# Fitting a minibinder to a Bathyarchaeota metallopeptidase domain protein

How do you cover a surface that mixes exposed backbone, greasy side chains and an arginine-rich loop? Polar groups need new partners when they lose their water, while nonpolar ones need a close fit. That is the problem posed by this site on a metallopeptidase domain-containing protein from unclassified Candidatus Bathyarchaeota.

Target sequence: MDRTRGFNDIFLLVKKAVYNSLGRRRVGLMLGLSDLPSNVAAYYTPGVIILNRKVLDKLRREVKDQRLFNSYLFHILLHEYLHSLGYDEGYAGELCYMVCRENLGDEHPATMMARYGISTVIPSLKNVEESLEEMTEPTLGKVELVKNFDSENVTYLA

Starting minibinder, 87 residues: SLEEELKKELKKKAEELKENFKDEDLPSVTFPLKVGKYIFAINLKKEGPNDFQVELTFLDEDGNLSPSEGTFPAENVLDVLLELIDQ

This is the structural model for those sequences.
């Protein structure tokens, strides 16, 4: 029921994996859900990771394997977390594969997604790319923030 | 007053960041702040020994994401936030 616990739990694993493999970390990121173009899994803007609700809903309908769903989330959140650390799309993809391999092994679904593409592991997500690296900011649908993510201490003033 | 509350919270966050990063150069930190109808992601980046820059991403209460406002020196963050909150 509580999707925010699932996102944060997986994100903690992502941060641990990146620290283990790269010695890098950052804190305080926010997570949002929004409607993005259907061929894009996620988007990073400074301080905020945005997951494409369209892709998540499709995955939820068509893939009943929770392990595979969690592997998708690990892969996508890892990719966006690497962007948040300053890596561009090409290098982020290479590091994403390396981090997945070192922490999960060559045959883990997240590692396979990072190496061969999401649709190789989840065919129903044909032509979905990990991130929209932006020349221009996309037109986003309404962004719904996920509570109790990395930045769980949103301070309320007034 | 809202300005006093904002100063207090920014000071609190500055102390938390100082404690978290006192032994290491940290490239980026984000802290969220909700003020009035806006939620801000305040992104602090160290550009040099005494050069701290801030980049804002913000959302209104309807979930509309506004483009980043560009970067500015961290010492200006209070004035920038007050200006944005005023409108």
């Amino acid at each position: 029921m509580d999707r925010t616990r699932g996102f944060n739990d997986i994100f903690l694993l992502v941060k641990k994996a990146v620290y283990n493999s790269l010695g890098r970390r950052r804190v305080g990121l926010m997570l949002g859900l929004s409607d993005l173009p259907s061929n894009v899994a996620a988007y990073y803007t400074p301080g905020v990771i945005i997951l494409n609700r369209k892709v998540l809903d499709k995955l939820r309908r068509e893939v009943k394997d929770q392990r595979l769903f969690n592997s998708y989330l690990f892969h996508i959140l890892l990719h966006e977390y690497l962007h948040s650390l300053g890596y561009d799309e090409g290098y982020a993809g290479e590091l994403c594969y390396m981090v997945c391999r070192e922490n999960l092994g060559d045959e883990h679904p997240a590692t396979m997604m990072a190496r061969y593409g999401i649709s190789t592991v989840i065919p129903s997500l044909k032509n979905v790319e990990e991130s929209l690296e932006e020349m221009t900011e996309p037109t986003l649908g309404k962004v719904e923030l996920v509570k109790n993510f990395d930045s769980e201490n949103v301070t309320y003033l007034a | 007053s809202l300005e006093e509350e904002l100063k207090k919270e920014l000071k609190k966050k500055a102390e938390e960041l100082k404690e978290n990063f006192k032994d290491e150069d940290l490239p980026s930190v984000t802290f969220p702040l909700k003020v009035g109808k806006y939620i801000f992601a305040i992104n602090l980046k160290k550009e040099g020994p005494n050069d701290f820059q801030v980049e804002l991403t913000f959302l209104d209460e309807d979930g509309n994401l506004s483009p980043s406002e560009g970067t500015f020196p961290a010492e200006n963050v209070l004035d920038v936030l007050l200006e944005l909150i005023d409108q």

The structures, and each verdict on binding, are computed rather than measured. Every variant is compared with the parent sequence, meaning the best design so far.

## 1. P to S at position 32, I to Q at position 39

These swaps are predicted to weaken binding, so the parent sequence stays. In the binder's first strand, P32 rests against target M30, S151 and V154. Serine keeps only M30, though it adds a backbone hydrogen bond to target T155. In the second strand, glutamine only grazes target L145, where isoleucine packs. Lost nonpolar contact probably outweighs the new bond, but either swap could be responsible.

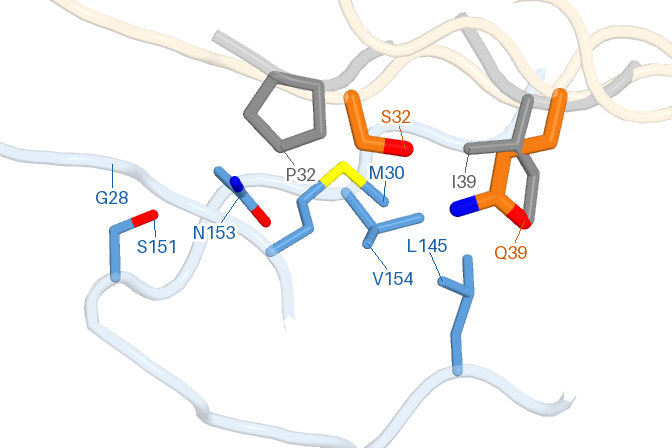
P to S at 32 and I to Q at 39, with old side chains gray, new ones orange, and target residues including M30, L145 and V154 blue. The close-ups each come from a single predicted structure, whose polar contacts are dashed; the text goes by what most predictions agree on, which may be fewer bonds.

## 2. N to E at position 43, E to G at position 55

In this variant, predicted recognition of the target is far poorer than in the parent sequence. The binder's second-strand N43 hydrogen bonds to the backbone of target P46 and G47. Glutamate instead makes a salt bridge to target R26 and a hydrogen bond to target Y44. That looks reasonable, but glycine removes binder E55's contact with target P46 and may loosen the third strand. Several contacts with target L157 also disappear.

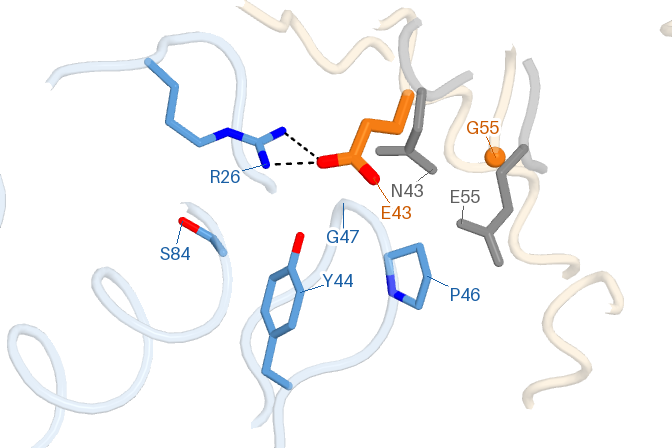
N to E at 43 and E to G at 55, with target R26, Y44 and P46.

## 3. E to T at position 9, T to E at position 30

The modelling suggests this pair may render the binder far less potent. In the parent sequence, first-helix E9 hydrogen bonds to target T155. First-strand T30 hydrogen bonds to target R26, pairs backbones with target V27 and fits against target G28 and G47. Glutamate may be too long for that spot, but the variant cannot be placed reliably, so its contacts are unknown.

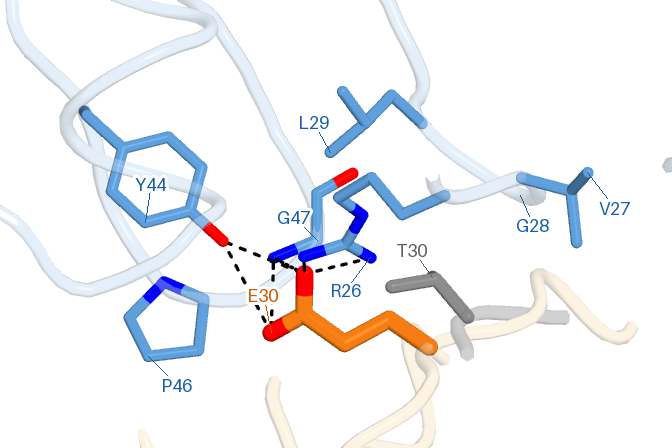
T to E at 30, with target R26, V27, G28 and G47.

## 4. L to F at position 6, F to Y at position 40

Under these swaps, computed binding is worse. The binder's first-helix L6 touches target L157, whereas phenylalanine finds no lasting partner. Second-strand F40 only brushes target M30, and tyrosine loses even that. The bulkier residues may shift the binder's own packing, which would fit the loss of binder I39's contact with target L145.

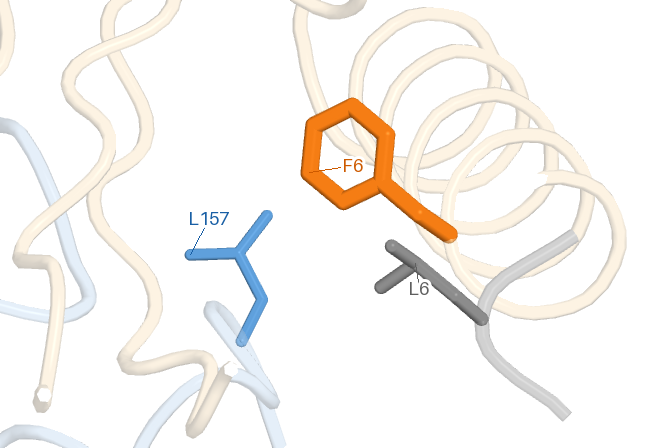
L to F at 6, with target L157.

## 5. E to D at position 9, N to R at position 43

This combination is predicted to weaken binding sharply, and no trustworthy bound arrangement emerges. The shorter aspartate may fall short of target T155. Arginine replaces a small partner for the backbone of target P46 and G47 with a long, positive side chain near target R26. Crowding or repulsion is plausible, though neither swap is isolated.

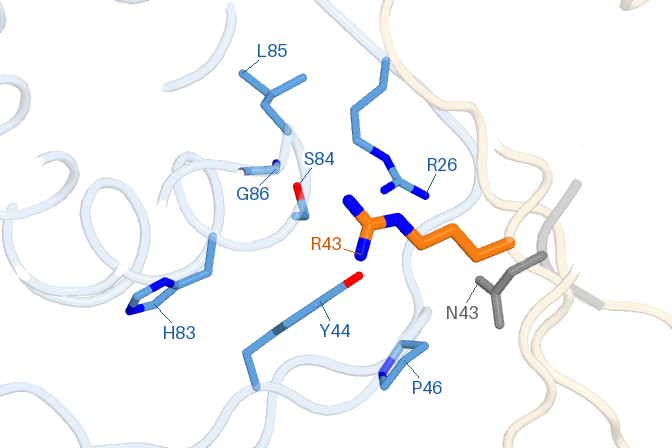
N to R at 43, with target R26, Y44 and P46.

## 6. T to E at position 30, G to M at position 63

Here, modelled recognition is far poorer, with the binder's placement too uncertain to read. In the parent sequence, fourth-strand G63 pairs backbones with target V143, and methionine may not suit that geometry. Glutamate at binder position 30 has now appeared in two large losses, which casts suspicion on it without proving the case.

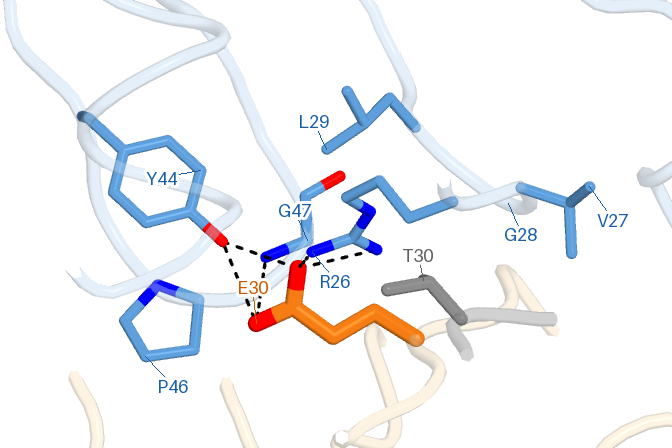
T to E at 30, alongside target R26, G28, P46 and G47.

## 7. K to W at position 34

This swap is expected to leave the binder about equally potent, and it is not kept. Both first-strand residues touch target Y156 and make backbone hydrogen bonds to target T155 and L157. Tryptophan also reaches target L145 and V154, to no clear benefit. The backbone pairing probably matters more here than the side chain.

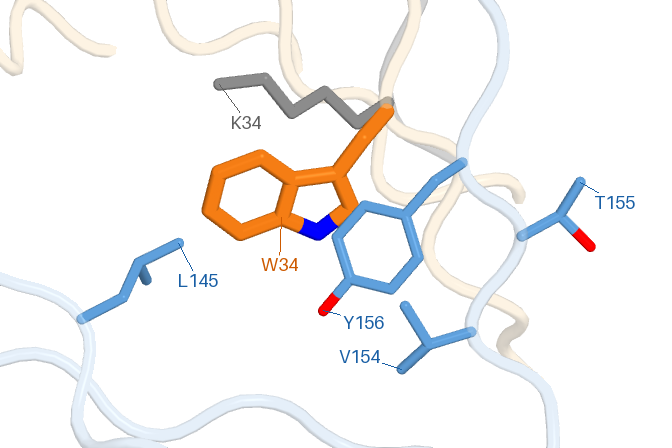
K to W at 34, with target L145, V154, T155 and Y156.

## 8. S to Y at position 28, N to D at position 43

Under these swaps, predicted binding is better, and both enter the parent sequence. In the first strand, tyrosine keeps serine's contact with target R26 and extends to target L85. Aspartate trades asparagine's hydrogen bonds for a salt bridge to target R26, while still lying against target P46 and G47. An aromatic ring and a short acid both suit an arginine neighbour, so the credit cannot be divided.

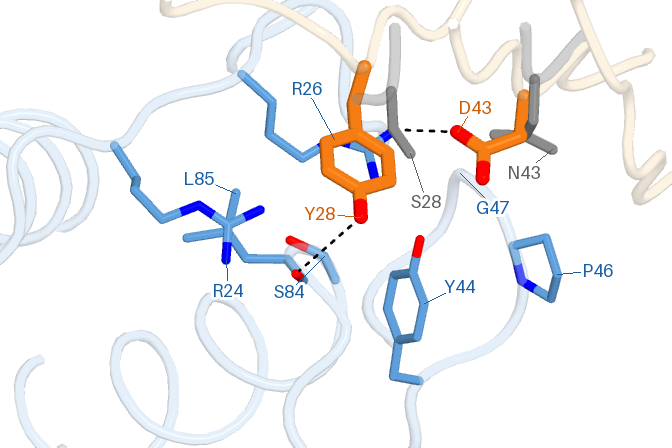
S to Y at 28 and N to D at 43, with target R26, P46, G47 and L85.

## 9. L to M at position 26, D to K at position 43

These swaps greatly weaken predicted binding and leave no dependable model of the complex. In the parent sequence, loop residue L26 leans on target R25 and R26, and methionine is a fairly mild substitute. Lysine is the likelier culprit, since it reverses the charge of a salt-bridge partner for target R26, echoing the arginine in variant 5.

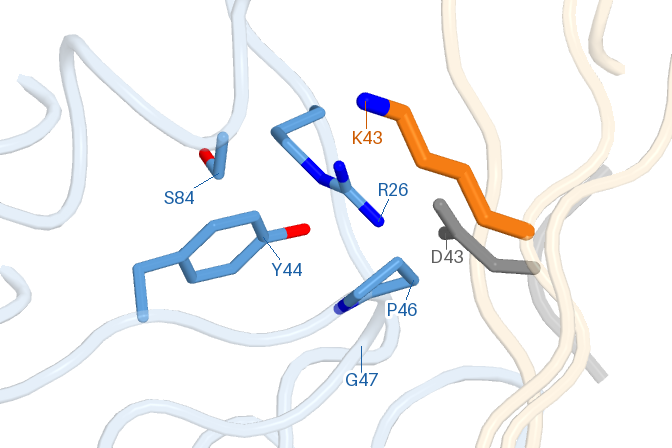
D to K at 43, with target R26, P46 and G47.

## 10. L to R at position 26, P to D at position 27

In this variant, computed recognition improves, and both swaps carry forward. The binder's loop residue P27 hardly reaches target R25, whereas aspartate forms a salt bridge with target R24. Binder R26 keeps leucine's contact with target R25 despite their like charges, and binder D25 gains a backbone hydrogen bond there. Better loop engagement apparently outweighs some lost contacts at target T155 and L157.

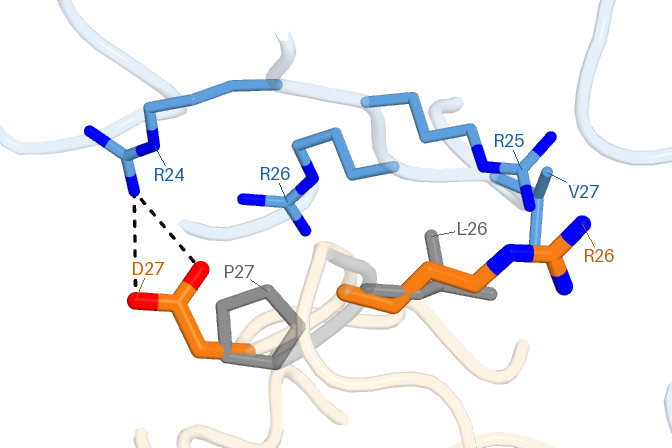
L to R at 26 and P to D at 27, with target R24, R25 and R26.

## 11. R to L at position 26

Restoring leucine leaves the binder about equally potent in the prediction, so arginine stays. Leucine removes the like-charge pairing with target R25 and rests on both target R25 and R26. The tie is informative, because it points to binder D27 as the main source of the previous gain.

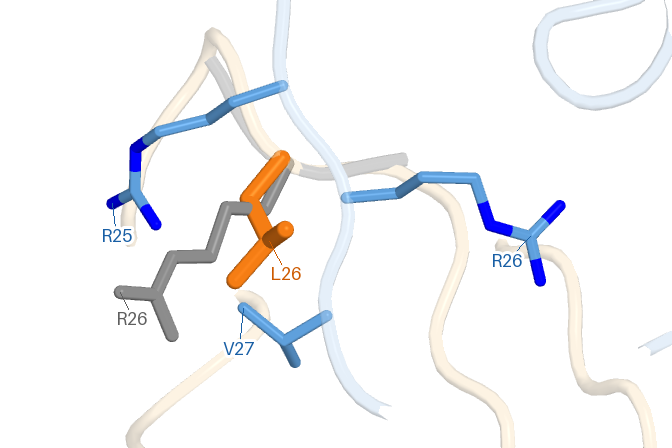
R to L at 26, with target R25, R26 and V27.

## 12. F to R at position 58

With this swap, modelled binding is better, and it joins the parent sequence. Neither residue at this third-strand position holds a contact with the target, so direct contacts do not explain the gain. Elsewhere, binder F31 meets target T155, binder P32 pairs backbones with that same residue, and binder L33 regains target L157. The sheet may be settling differently, although variant 11 gains those contacts without improving.

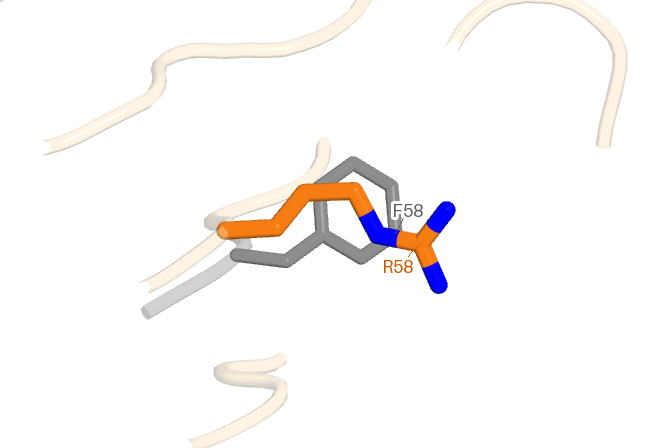
F to R at 58, with no target residue near enough to draw.

## 13. N to K at position 20, E to L at position 24

This pair is predicted to weaken binding. At the binder's first-helix position 20, either residue only skims target V27, with lysine also brushing target E152. Neither residue at loop position 24 has a lasting target partner. However, binder D27 loses its salt bridge to target R24. Both swaps make the binder less negative, which may suit the arginine-rich loop poorly.

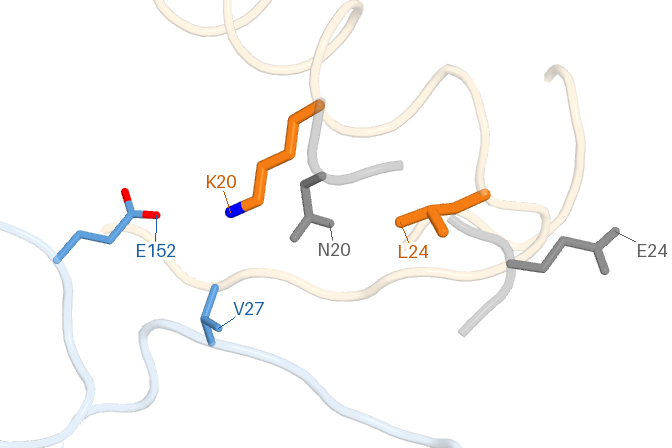
N to K at 20 and E to L at 24, with target V27 and E152.

## 14. L to A at position 81

In this variant, predicted recognition is far poorer. Neither leucine nor alanine at this second-helix position steadily touches the target, yet contacts with target R25, T155 and L157 are lost elsewhere. Leucine probably supports the binder's core, and trimming it may disturb the fold that presents the interface.

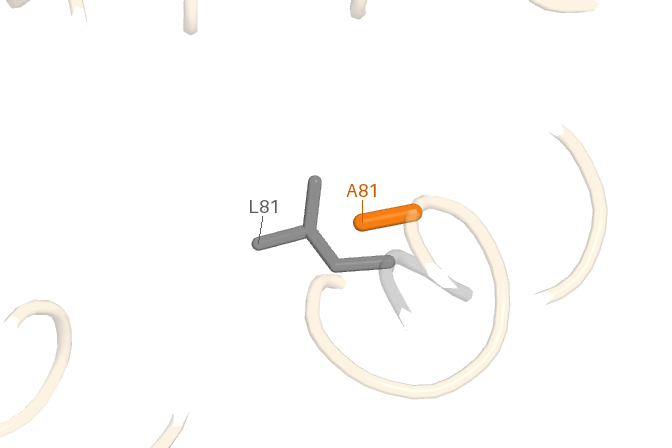
L to A at 81, with no target residue within drawing range.

## 15. L to H at position 33

By the computation, this swap may render the binder far less potent. Its first-strand L33 nestles against target T155 and L157, and histidine holds neither. Binder L6, E9 and F31 also lose packing on that strand. A polar ring seems a poor replacement for leucine in this largely nonpolar cluster.

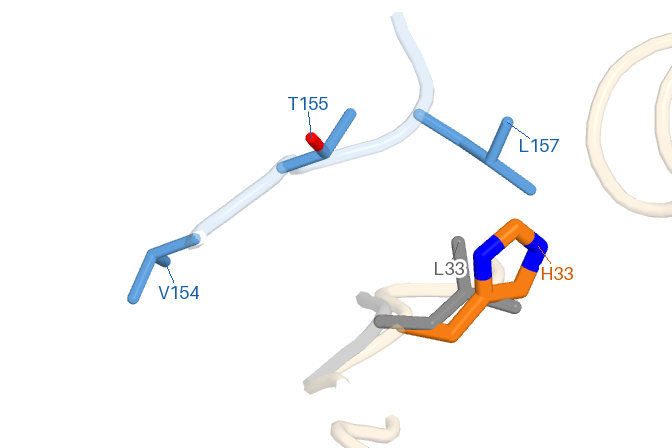
L to H at 33, with target V154, T155 and L157.

## 16. K to G at position 37

Under this swap, predicted binding is essentially unaffected, and lysine stays. Neither residue in this binder loop engages the target steadily. Binder F31 and P32 lose their contacts with target T155, again suggesting that those are not decisive.

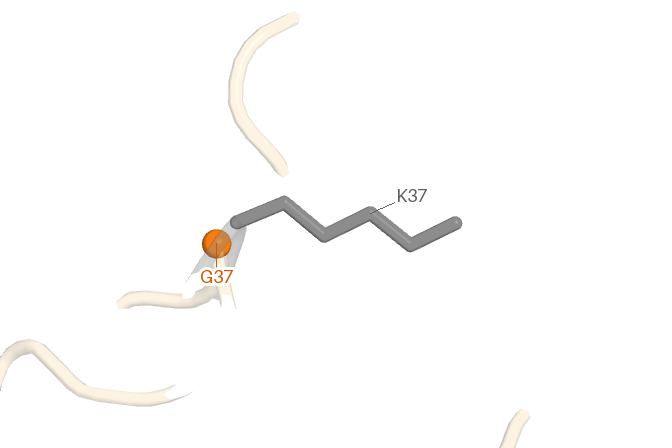
K to G at 37, with no target residue close enough to show.

## What this target wants from a binder

The best design is variant 12, predicted to bind far better than the start, with a confidently modelled interface. It carries L to R at 26, P to D at 27, S to Y at 28, N to D at 43 and F to R at 58.

Final sequence: SLEEELKKELKKKAEELKENFKDEDRDYVTFPLKVGKYIFAIDLKKEGPNDFQVELTRLDEDGNLSPSEGTFPAENVLDVLLELIDQ

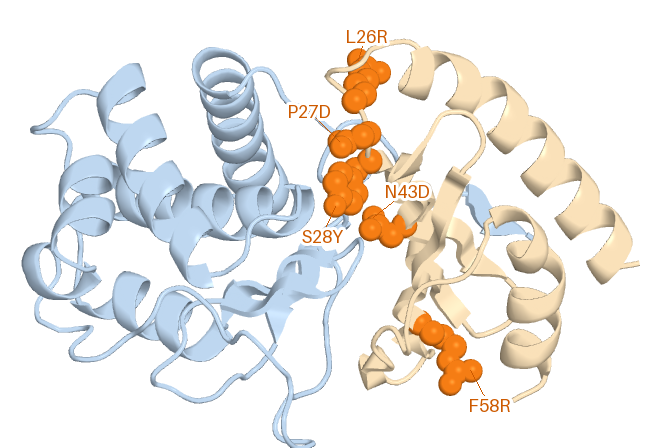
The final complex, with the target pale blue, the binder pale orange and side chains that differ from the start as orange spheres.

The predictions favor short acids facing the target's arginines: binder D27 for target R24, binder D23 and D25 for target R25, and binder D43, accompanied by aromatic Y28, for target R26. They also favor backbone pairing, from binder T30 to target V27, binder position 34 to target T155 and L157, and binder G63 to target V143. Aliphatic side chains complete the fit, with binder L6, L33 and V35 around target L157, and binder I39, L59 and L65 over the patch formed by target L140, V143 and L145.

Binder positions 26, 34 and 37 appear to tolerate some change, and arginine beats phenylalanine at 58 for unclear reasons. The clearest things to avoid are histidine at 33 and alanine at 81. Paired swaps also argue, less directly, against positive charge at 43, glutamate at 30 and glycine at 55.